# Nanobody substitutions against a Tenacibaculum DUF6984 domain-containing protein

Target, a DUF6984 domain-containing protein from Tenacibaculum: MIREIREEEKKLIAHIVKDEIEIPKFIRELKDGGMGSISFDLNKKSIRYESLFNAEFIDSDGLLVDIELTIDEQGNLFEFDFFKVDFNKLINYPKYENLTITKCNI

Starting binder, a 123-residue nanobody: QVQLVETGGGLVQAGGSLRLSCVASGGYSTRSPHGWFRQAPGKERDFVAGIDMEILPMYYQDSVKGRFTISRDNAKNTVYLQMNSLKPEDTAVYYCKAHYHLNHNIWLQRSVWGRGTLVTVSS

In silico complex, binder last:
Amino acid sequence: MIREIREEEKKLIAHIVKDEIEIPKFIRELKDGGMGSISFDLNKKSIRYESLFNAEFIDSDGLLVDIELTIDEQGNLFEFDFFKVDFNKLINYPKYENLTITKCNI
Amino acid sequence: QVQLVETGGGLVQAGGSLRLSCVASGGYSTRSPHGWFRQAPGKERDFVAGIDMEILPMYYQDSVKGRFTISRDNAKNTVYLQMNSLKPEDTAVYYCKAHYHLNHNIWLQRSVWGRGTLVTVSS
């Protein structure tokens, strides 16, 4: 489903990219069982190039969630990927201060 | 197209061991997160064990902790579930699931299931 980016999504991504990369107004929800992954490749023509940011957080059920922000070959945002370790849905969307950062190339 | 194939199921006596394999094909890496699930007759598919990308944590359902071990061999594109001290209540069809990174957003689905392998633990 294509929709406007949510405020909580935009705020988190804005903390990560700090005006270095434009955050699109519209995104595609990915079918990941409700883990919260979104794509910025609305026309399905971009190619994933590089991971800019990796982090982890603990969801409110105590389970680990990995996140990754990537860019395409043109340097535009490609995908914001969430993986919860038991494949279950995300309960609470994280804030930047909740993240343990494992990679940041911005 | 990404595909997962489970092998290693079979009939085993209680207290025995089996090792399940999940072989991945179709242009993604076993470095992607994987999980094992099981479905007993008449029950819903239930999470058993998960392994994250290259950095462990591994996560286990409480009923299998200390008995089951998930691992991977990236050179063979294979994820394993070592099952020791098997009990009759472990009898189920075991499924592998992968959460994978797309090189292109052709698909709306981010995960794939294997076709399952039957494990029967007799008393």
């Amino acid at each position: 489903m294509i929709r406007e980016i949510r405020e909580e999504e935009k705020k988190l991504i804005a903390h990560i990219v700090k005006d270095e990369i434009e955050i699109p107004k519209f995104i595609r929800e990915l079918k990941d069982g409700g883990m919260g992954s979104i794509s910025f490749d609305l026309n399905k023509k971009s190619i994933r190039y590089e991971s800019l940011f990796n982090a982890e957080f603990i969801d409110s059920d105590g389970l680990l969630v990995d996140i990754e922000l990537t860019i395409d070959e043109q340097g535009n945002l490609f995908e914001f990927d969430f993986f919860k370790v038991d494949f279950n849905k995300l309960i609470n969307y994280p804030k930047y201060e909740n993240l343990t950062i494992t990679k940041c190339n911005i | 197209q990404v595909q997962l194939v489970e092998t290693g199921g079979g009939l085993v006596q209680a207290g025995g061991s089996l090792r399940l394999s999940c072989v991945a094909s179709g242009g993604y890496s076993t470095r992607s997160p994987h999980g094992w699930f099981r479905q007993a007759p008449g029950k819903e598919r239930d999470f058993v064990a998960g392994i994250d990308m290259e950095i462990l944590p591994m996560y286990y359902q409480d009923s299998v902790k200390g008995r089951f071990t998930i691992s991977r061999d990236n050179a063979k594109n294979t994820v394993y579930l070592q099952m020791n001290s098997l009990k009759p209540e472990d009898t189920a069809v075991y499924y592998c699931k992968a959460h994978y990174h797309l090189n292109h957003n052709i698909w709306l689905q981010r995960s794939v299931w294997g076709r399952g392998t039957l494990v029967t633990v007799s008393s």

The target site combines a hydrophobic patch (Leu63, Leu64, Phe83, Val85, Phe87), several acids (including Asp32, Asp66, Glu79 and Asp81) and accessible backbone at Lys31 and Arg48. The binder's CDR1, CDR2 and framework meet the patch, while CDR3 reaches from it to the polar residues beyond. Numbering runs sequentially along each chain, not by an antibody scheme.

All structures and changes in binding described here are computational predictions, unconfirmed by measurement. Each step makes substitutions in the parent, the best design so far, and is compared with it.

## Step 1

Together, p.His99Phe and p.Asn105Ser rank lower than the parent, and no reliable pose emerges. Binder His99 hydrogen-bonds to target Asp81 and the Phe82 backbone while resting against Phe83 and Phe87. Phenylalanine keeps a ring but cannot form those bonds, a plausible cost. Binder Asn105 only grazes the target, although its share cannot be separated.

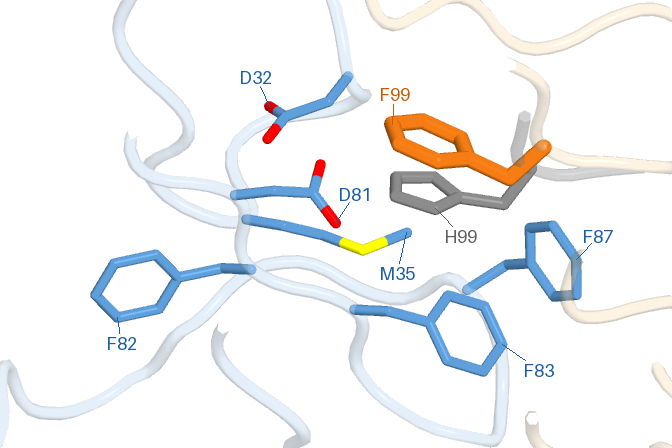
p.His99Phe overlaid on the parent's pose near target Asp81, Phe82 and Phe83, with the old side chain gray, the new one orange and target residues blue. The close-ups each come from a single predicted structure, whose polar contacts are dashed; a bond that most other predictions lack is treated as absent in the text.

## Step 2

The pair p.Gly35Leu and p.Gly50Leu is predicted to be damaging, leaving the placement uncertain. These binder glycines lie just at the edge of target Phe87 and Val85, respectively. Leucine suits such neighbors chemically, but there may be no room for it.

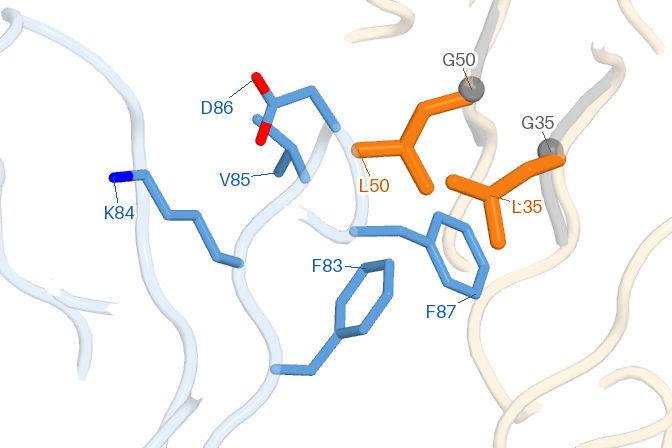
p.Gly35Leu and p.Gly50Leu overlaid on the parent's pose beside target Val85 and Phe87.

## Step 3

p.Tyr59His with p.Asn105Asp is predicted to be tolerated, ranking about level with the parent, which is retained. Binder His59 keeps tyrosine's packing on target Leu63 and Val85 but not Asp86, and Asp105 finds no steady partner. Binder His104 trades a hydrogen bond to the target Ser46 backbone for packing on Phe78. A smaller ring seems adequate at 59.

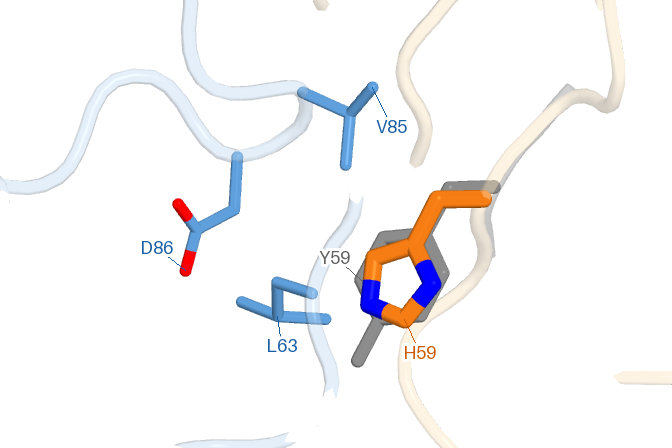
p.Tyr59His with target Leu63, Val85 and Asp86.

## Step 4

Combining p.Pro57Ser, p.Gln109Arg and p.Arg110Phe is computed to be unfavorable, with no dependable pose. In the parent, binder Pro57 rests on target Leu64 and Gln109 on target Lys31. Binder Arg110 forms salt bridges with target Glu79 and Asp81, which phenylalanine cannot replace. That loss is a likely contributor, though none of the substitutions is isolated.

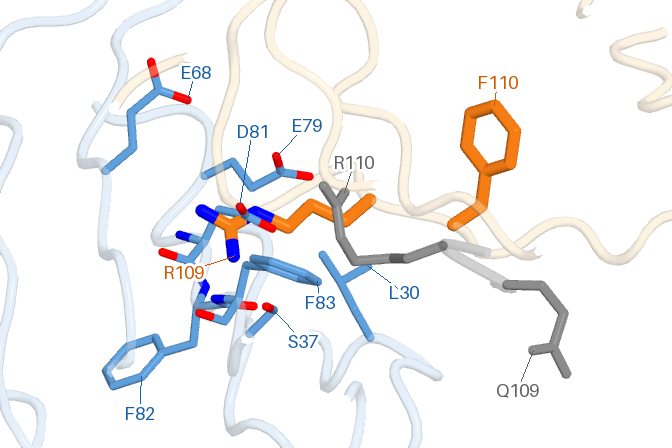
p.Arg110Phe and p.Gln109Arg overlaid on the parent's pose near target Leu30, Glu79 and Asp81.

## Step 5

With p.His101Leu and p.Ser111Thr, the design ranks higher and becomes the parent. Binder Thr111 packs against target Phe87, where serine had no steady contact, perhaps thanks to its added methyl group. Position 101 stays peripheral: histidine brushes target Glu68 and Asp81, leucine only Asp81.

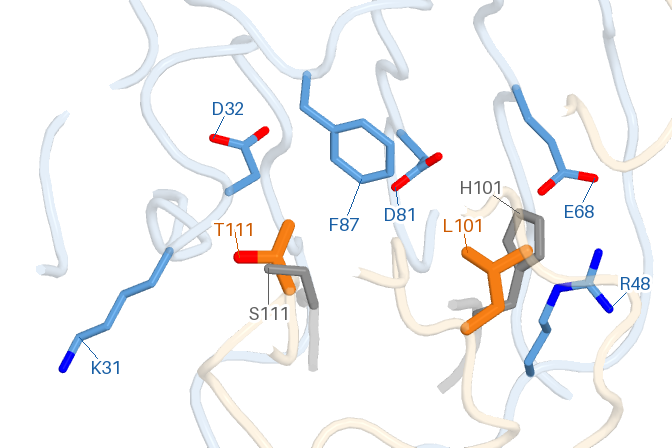
p.His101Leu and p.Ser111Thr with target Glu68, Asp81 and Phe87.

## Step 6

p.Pro33Leu plus p.His104Asp is predicted to be strongly advantageous, and both are carried forward. Binder Pro33 touches target Phe83, whereas Leu33 reaches Met35, Val85 and Phe87, apparently filling the hydrophobic patch better. Position 104 makes only glancing contact before and after.

The interface also shifts. Binder Arg31 gains a salt bridge to target Asp66 and, like binder Leu56, packs on Phe83. Binder Asp52 leaves Phe83 and its like-charged neighbor Asp66, while binder His99 loses its bond to target Asp81.

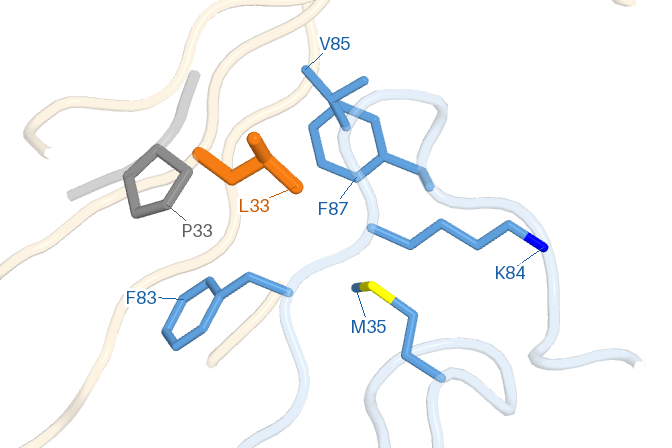
p.Pro33Leu with target Met35, Phe83, Val85 and Phe87.

## Step 7

The variant carrying p.Arg31Lys and p.Leu102Tyr ranks far lower and cannot be placed with confidence. Lysine keeps the charge at binder position 31 but lacks the flat guanidinium group that may help arginine both pair with target Asp66 and lie against Phe83. Binder Leu102 bonds to target Arg48 through its backbone, an arrangement that a bulkier tyrosine could disturb.

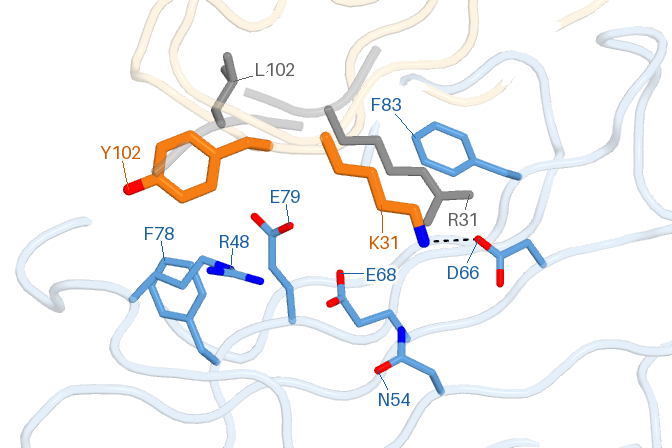
p.Arg31Lys and p.Leu102Tyr with target Arg48, Asp66 and Phe83.

## Step 8

The substitutions p.Asp52Leu, p.His99Lys and p.Trp107Gly are computed to be favorable and enter the parent. Binder Lys99 retains histidine's packing on target Asp32 and Met35, adding Phe83, a salt bridge to Asp32 and hydrogen bonds to Ser37 and the Phe82 backbone. A long chain with a charged tip seems well matched to this mixed pocket.

Binder Leu52 packs on target Asp66 and Phe83, where aspartate had no steady contact, and position 107 stays unengaged. Elsewhere, binder Arg31 adds a salt bridge to target Glu68 and binder Asn105 bonds to target Ser39. Binder Leu33 exchanges target Met35 for Phe83, and binder Leu56 releases target Leu64 and Asp66.

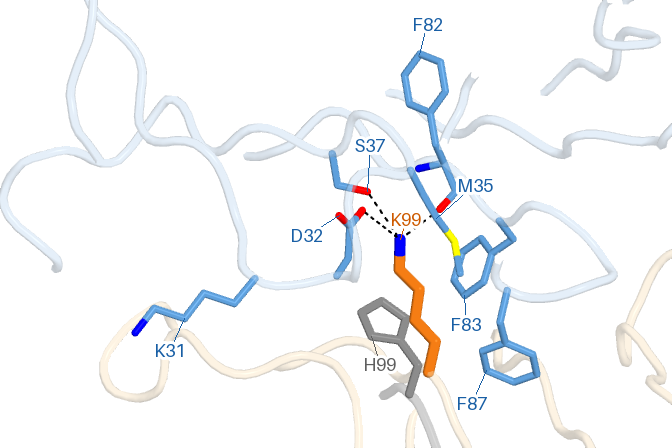
p.His99Lys with target Asp32, Met35, Ser37, Phe82 and Phe83.

## Step 9

p.Arg31Leu and p.Tyr59Ile are predicted to be severely damaging, and the pose becomes unreliable. Leucine cannot reproduce binder Arg31's salt bridges to target Asp66 and Glu68. Isoleucine removes the ring that lies across target Leu63, Val85 and Asp86, a feature histidine preserved in step 3. Either loss could matter.

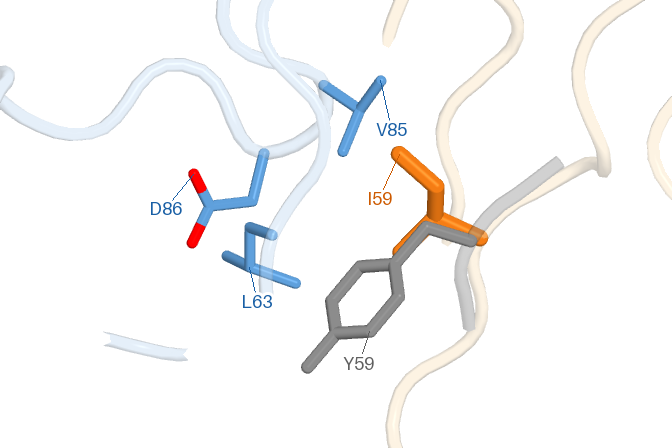
p.Tyr59Ile overlaid on the parent's pose beside target Leu63, Val85 and Asp86.

## Step 10

Pairing p.Asn105Ile with p.Arg110Phe ranks lower. In this parent, binder Asn105 hydrogen-bonds to target Ser39 and Asp41 and packs on Lys44 and Phe78; isoleucine holds none of these. Binder Phe110 packs on target Leu30 and Lys31 but loses arginine's Glu79 salt bridge and backbone bond with Lys31.

Binder Asn103 still bonds to target Arg48, though no longer backbone to backbone. Binder Pro57 and Leu108 leave target Leu64 and Arg28, respectively. Hydrophobic packing seems a poor substitute for the polar contacts here.

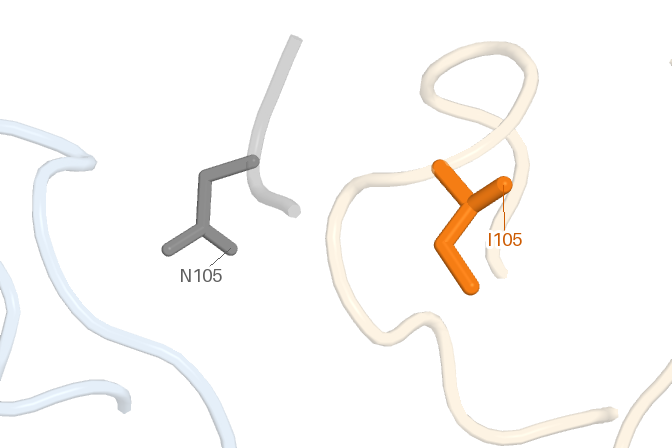
p.Asn105Ile with the parent laid onto the new pose and no target residue near enough to draw.

## Step 11

p.Gly35Ile with p.Lys99Val is computed to be highly unfavorable, yielding no trustworthy pose. Valine has neither the length nor the charge with which binder Lys99 engages target Asp32, Ser37 and Phe82. Isoleucine at binder position 35 may also crowd the space beside target Phe87, as suspected for leucine in step 2.

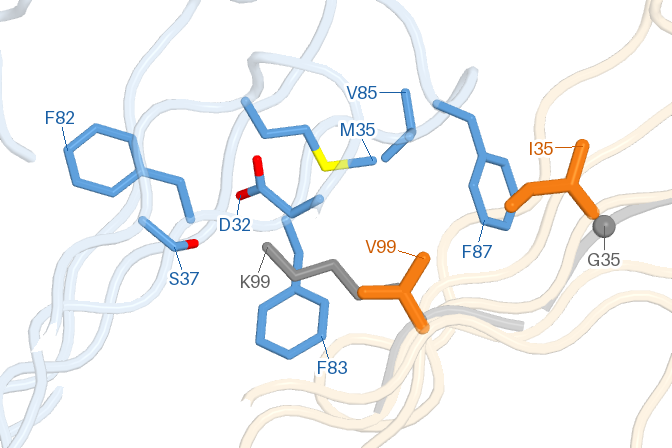
p.Lys99Val and p.Gly35Ile overlaid on the parent's pose near target Asp32, Ser37 and Phe87.

## Step 12

Introducing p.Arg31Glu, p.Lys97Ile and p.Asn105Glu ranks far lower, with the binding mode unresolved. In the parent's pose, binder Glu31 would face target Asp66 and Glu68, and binder Glu105 would approach target Asp41, so repulsion is a reasonable explanation. Binder Lys97's packing on target Phe87 may suffer too.

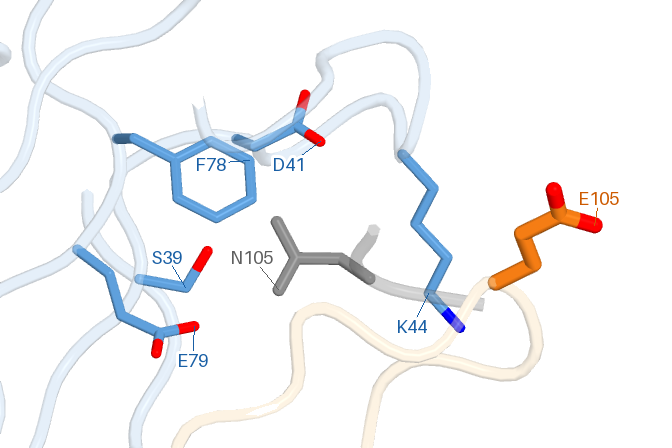
p.Asn105Glu overlaid on the parent's pose near target Ser39, Asp41 and Lys44.

## Step 13

For p.Lys97Tyr, p.Asn105Tyr and p.Leu108Glu, the prediction is heavily damaging, and no convincing pose remains. Tyrosine may be too large both for binder Lys97's place against target Phe87 and for binder Asn105's bonds to target Ser39 and Asp41. Binder Leu108 packs on target Arg28; glutamate could in principle pair with that arginine, but any benefit is invisible in this combination.

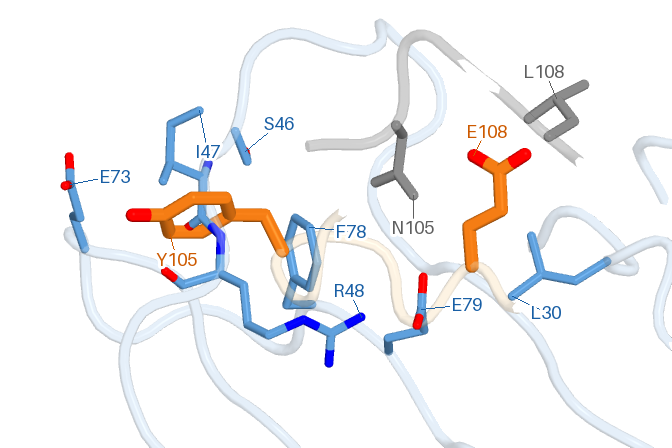
p.Asn105Tyr and p.Leu108Glu overlaid on the parent's pose near target Leu30, Arg48, Phe78 and Glu79.

## Step 14

Together, p.Pro57Arg, p.Ile106His and p.Gln109Thr are predicted to be advantageous and form the new parent. Binder Arg57 keeps proline's packing on target Leu64 and adds a salt bridge to Glu56, while binder Leu52 extends to target Leu64 and Val85. Binder positions 106 and 109 still only skim target Lys44 and Lys31. The new charge pair is a plausible, though not isolated, source of the gain.

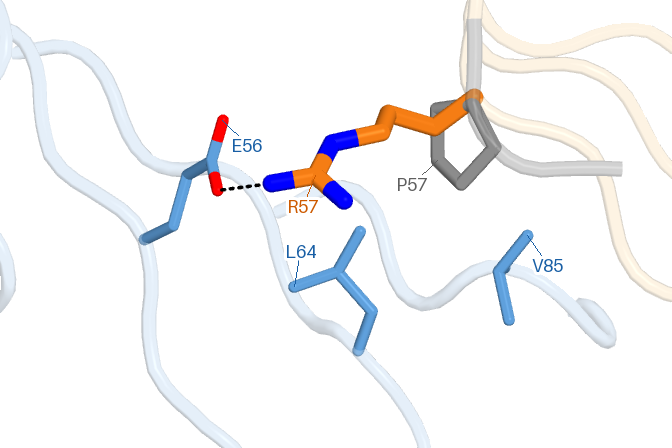
p.Pro57Arg with target Glu56, Leu64 and Val85.

## Step 15

The combination of p.Leu52Asp, p.Asn105Tyr and p.Leu108Phe ranks far lower, without a settled pose. Aspartate returns a negative charge to where binder Leu52 packs on target Leu64, Asp66, Phe83 and Val85. The aromatic replacements may also disrupt binder Asn105's hydrogen bonds and binder Leu108's fit against target Arg28 and Lys31.

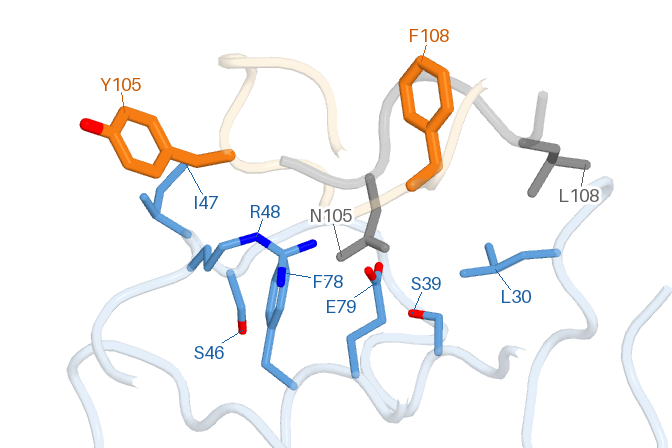
p.Asn105Tyr and p.Leu108Phe overlaid on the parent's pose near target Leu30, Ser39 and Phe78.

## Step 16

p.Gly35Leu, p.Lys99Asn and p.Thr111His are computed to be very unfavorable, and the placement is again uncertain. Asparagine at binder position 99 can hydrogen-bond but cannot form lysine's salt bridge to target Asp32. The other substitutions add bulk beside target Phe87 and at binder Thr111, which in this parent rests on Asp32.

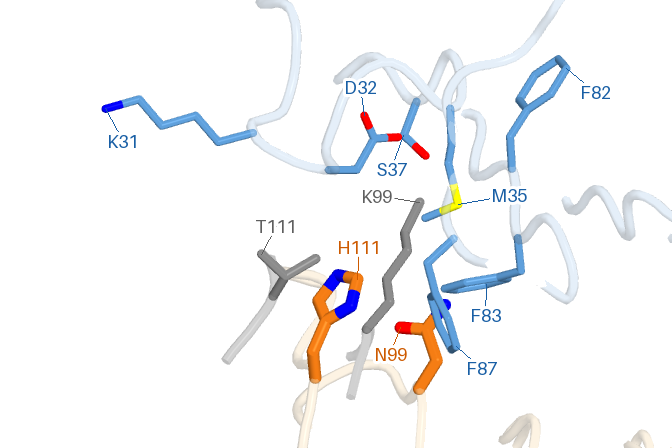
p.Lys99Asn and p.Thr111His with target Asp32, Ser37 and Phe87.

## Step 17

A variant with p.Lys99His and p.Asn105Arg ranks lower. Binder His99 packs on target Asp32, Met35, Phe83 and Phe87 but lacks lysine's salt bridge and hydrogen bonds. Binder Arg105 touches target Ile47 instead of bonding to Ser39 and Asp41. The backbone pairings of binder Asn103 with target Arg48 and binder Arg110 with target Lys31 also disappear, as does Arg110's packing on Leu30, suggesting that CDR3 loosens more widely.

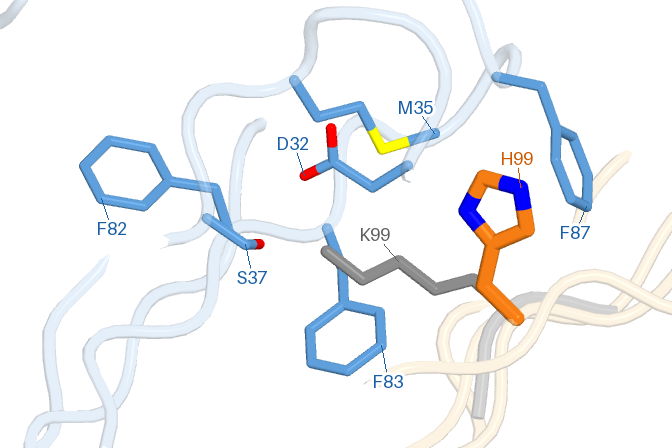
p.Lys99His with target Asp32, Met35, Ser37, Phe83 and Phe87.

## Step 18

Applying p.Ala98Pro and p.Leu108Gln is predicted to be severely damaging, with no reliable pose. Binder Ala98 hardly meets target Phe87, so its contacts explain little; proline may distort the base of CDR3. Glutamine could weaken binder Leu108's packing on target Arg28 and Lys31 and unsettle its backbone bond with Lys31.

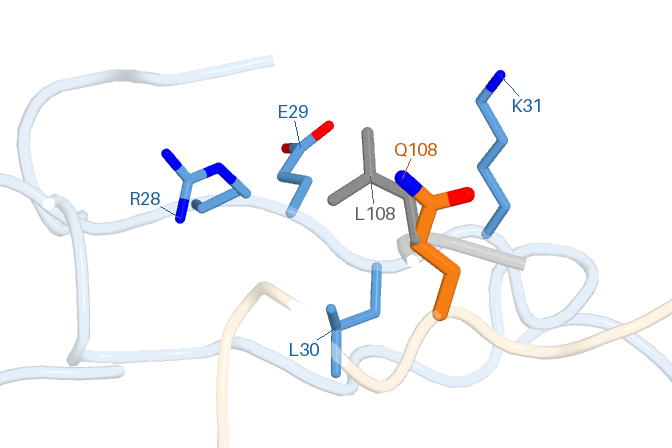
p.Leu108Gln overlaid on the parent's pose beside target Arg28, Leu30 and Lys31.

## The best design

The design from step 14 is the best overall. It ranks far higher than the start and has a confidently predicted interface.

Final sequence: QVQLVETGGGLVQAGGSLRLSCVASGGYSTRSLHGWFRQAPGKERDFVAGILMEILRMYYQDSVKGRFTISRDNAKNTVYLQMNSLKPEDTAVYYCKAKYLLNDNHGLTRTVWGRGTLVTVSS

It carries p.Pro33Leu, p.Asp52Leu, p.Pro57Arg, p.His99Lys, p.His101Leu, p.His104Asp, p.Ile106His, p.Trp107Gly, p.Gln109Thr and p.Ser111Thr. Every step changed several residues, so individual roles remain inferences.

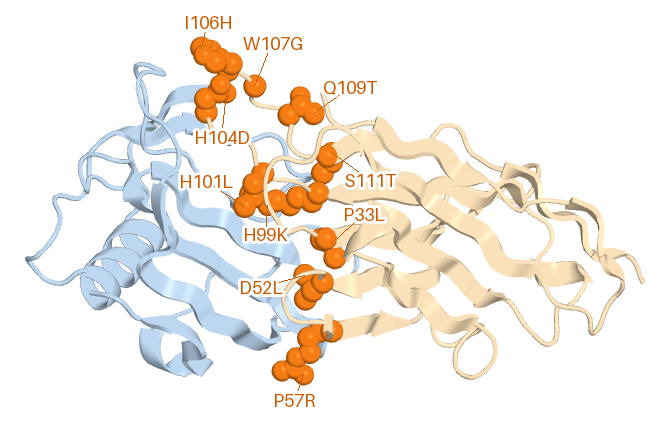
The final complex, with the target pale blue, the binder pale orange and side chains that differ from the start as orange spheres.

## What this target wants from a binder

The predictions favor hydrophobic cover over the target's Phe83, Val85 and Phe87 patch. Binder Leu33 and Leu52 supply it, supported by Phe37 and Lys97 against target Phe87 and a ring at binder position 59 against target Leu63 and Val85.

Around the patch, they favor long, positive binder side chains facing the target's acids: Arg31 at Asp66 and Glu68, Arg57 at Glu56, Lys99 at Asp32 and Arg110 at Glu79. In CDR3 they also favor a compact amide at 105 for target Ser39 and Asp41, leucine at 108, and intact backbone bonds to target Lys31 and Arg48.

The predictions argue against bulk at binder positions 35 and 50, acids at 31 or 52, proline at 98, and replacing Arg31, Lys99 or Arg110. Once Asn105 is engaged, every variant replacing it ranks lower, although aspartate is tolerated while that position is still loosely placed.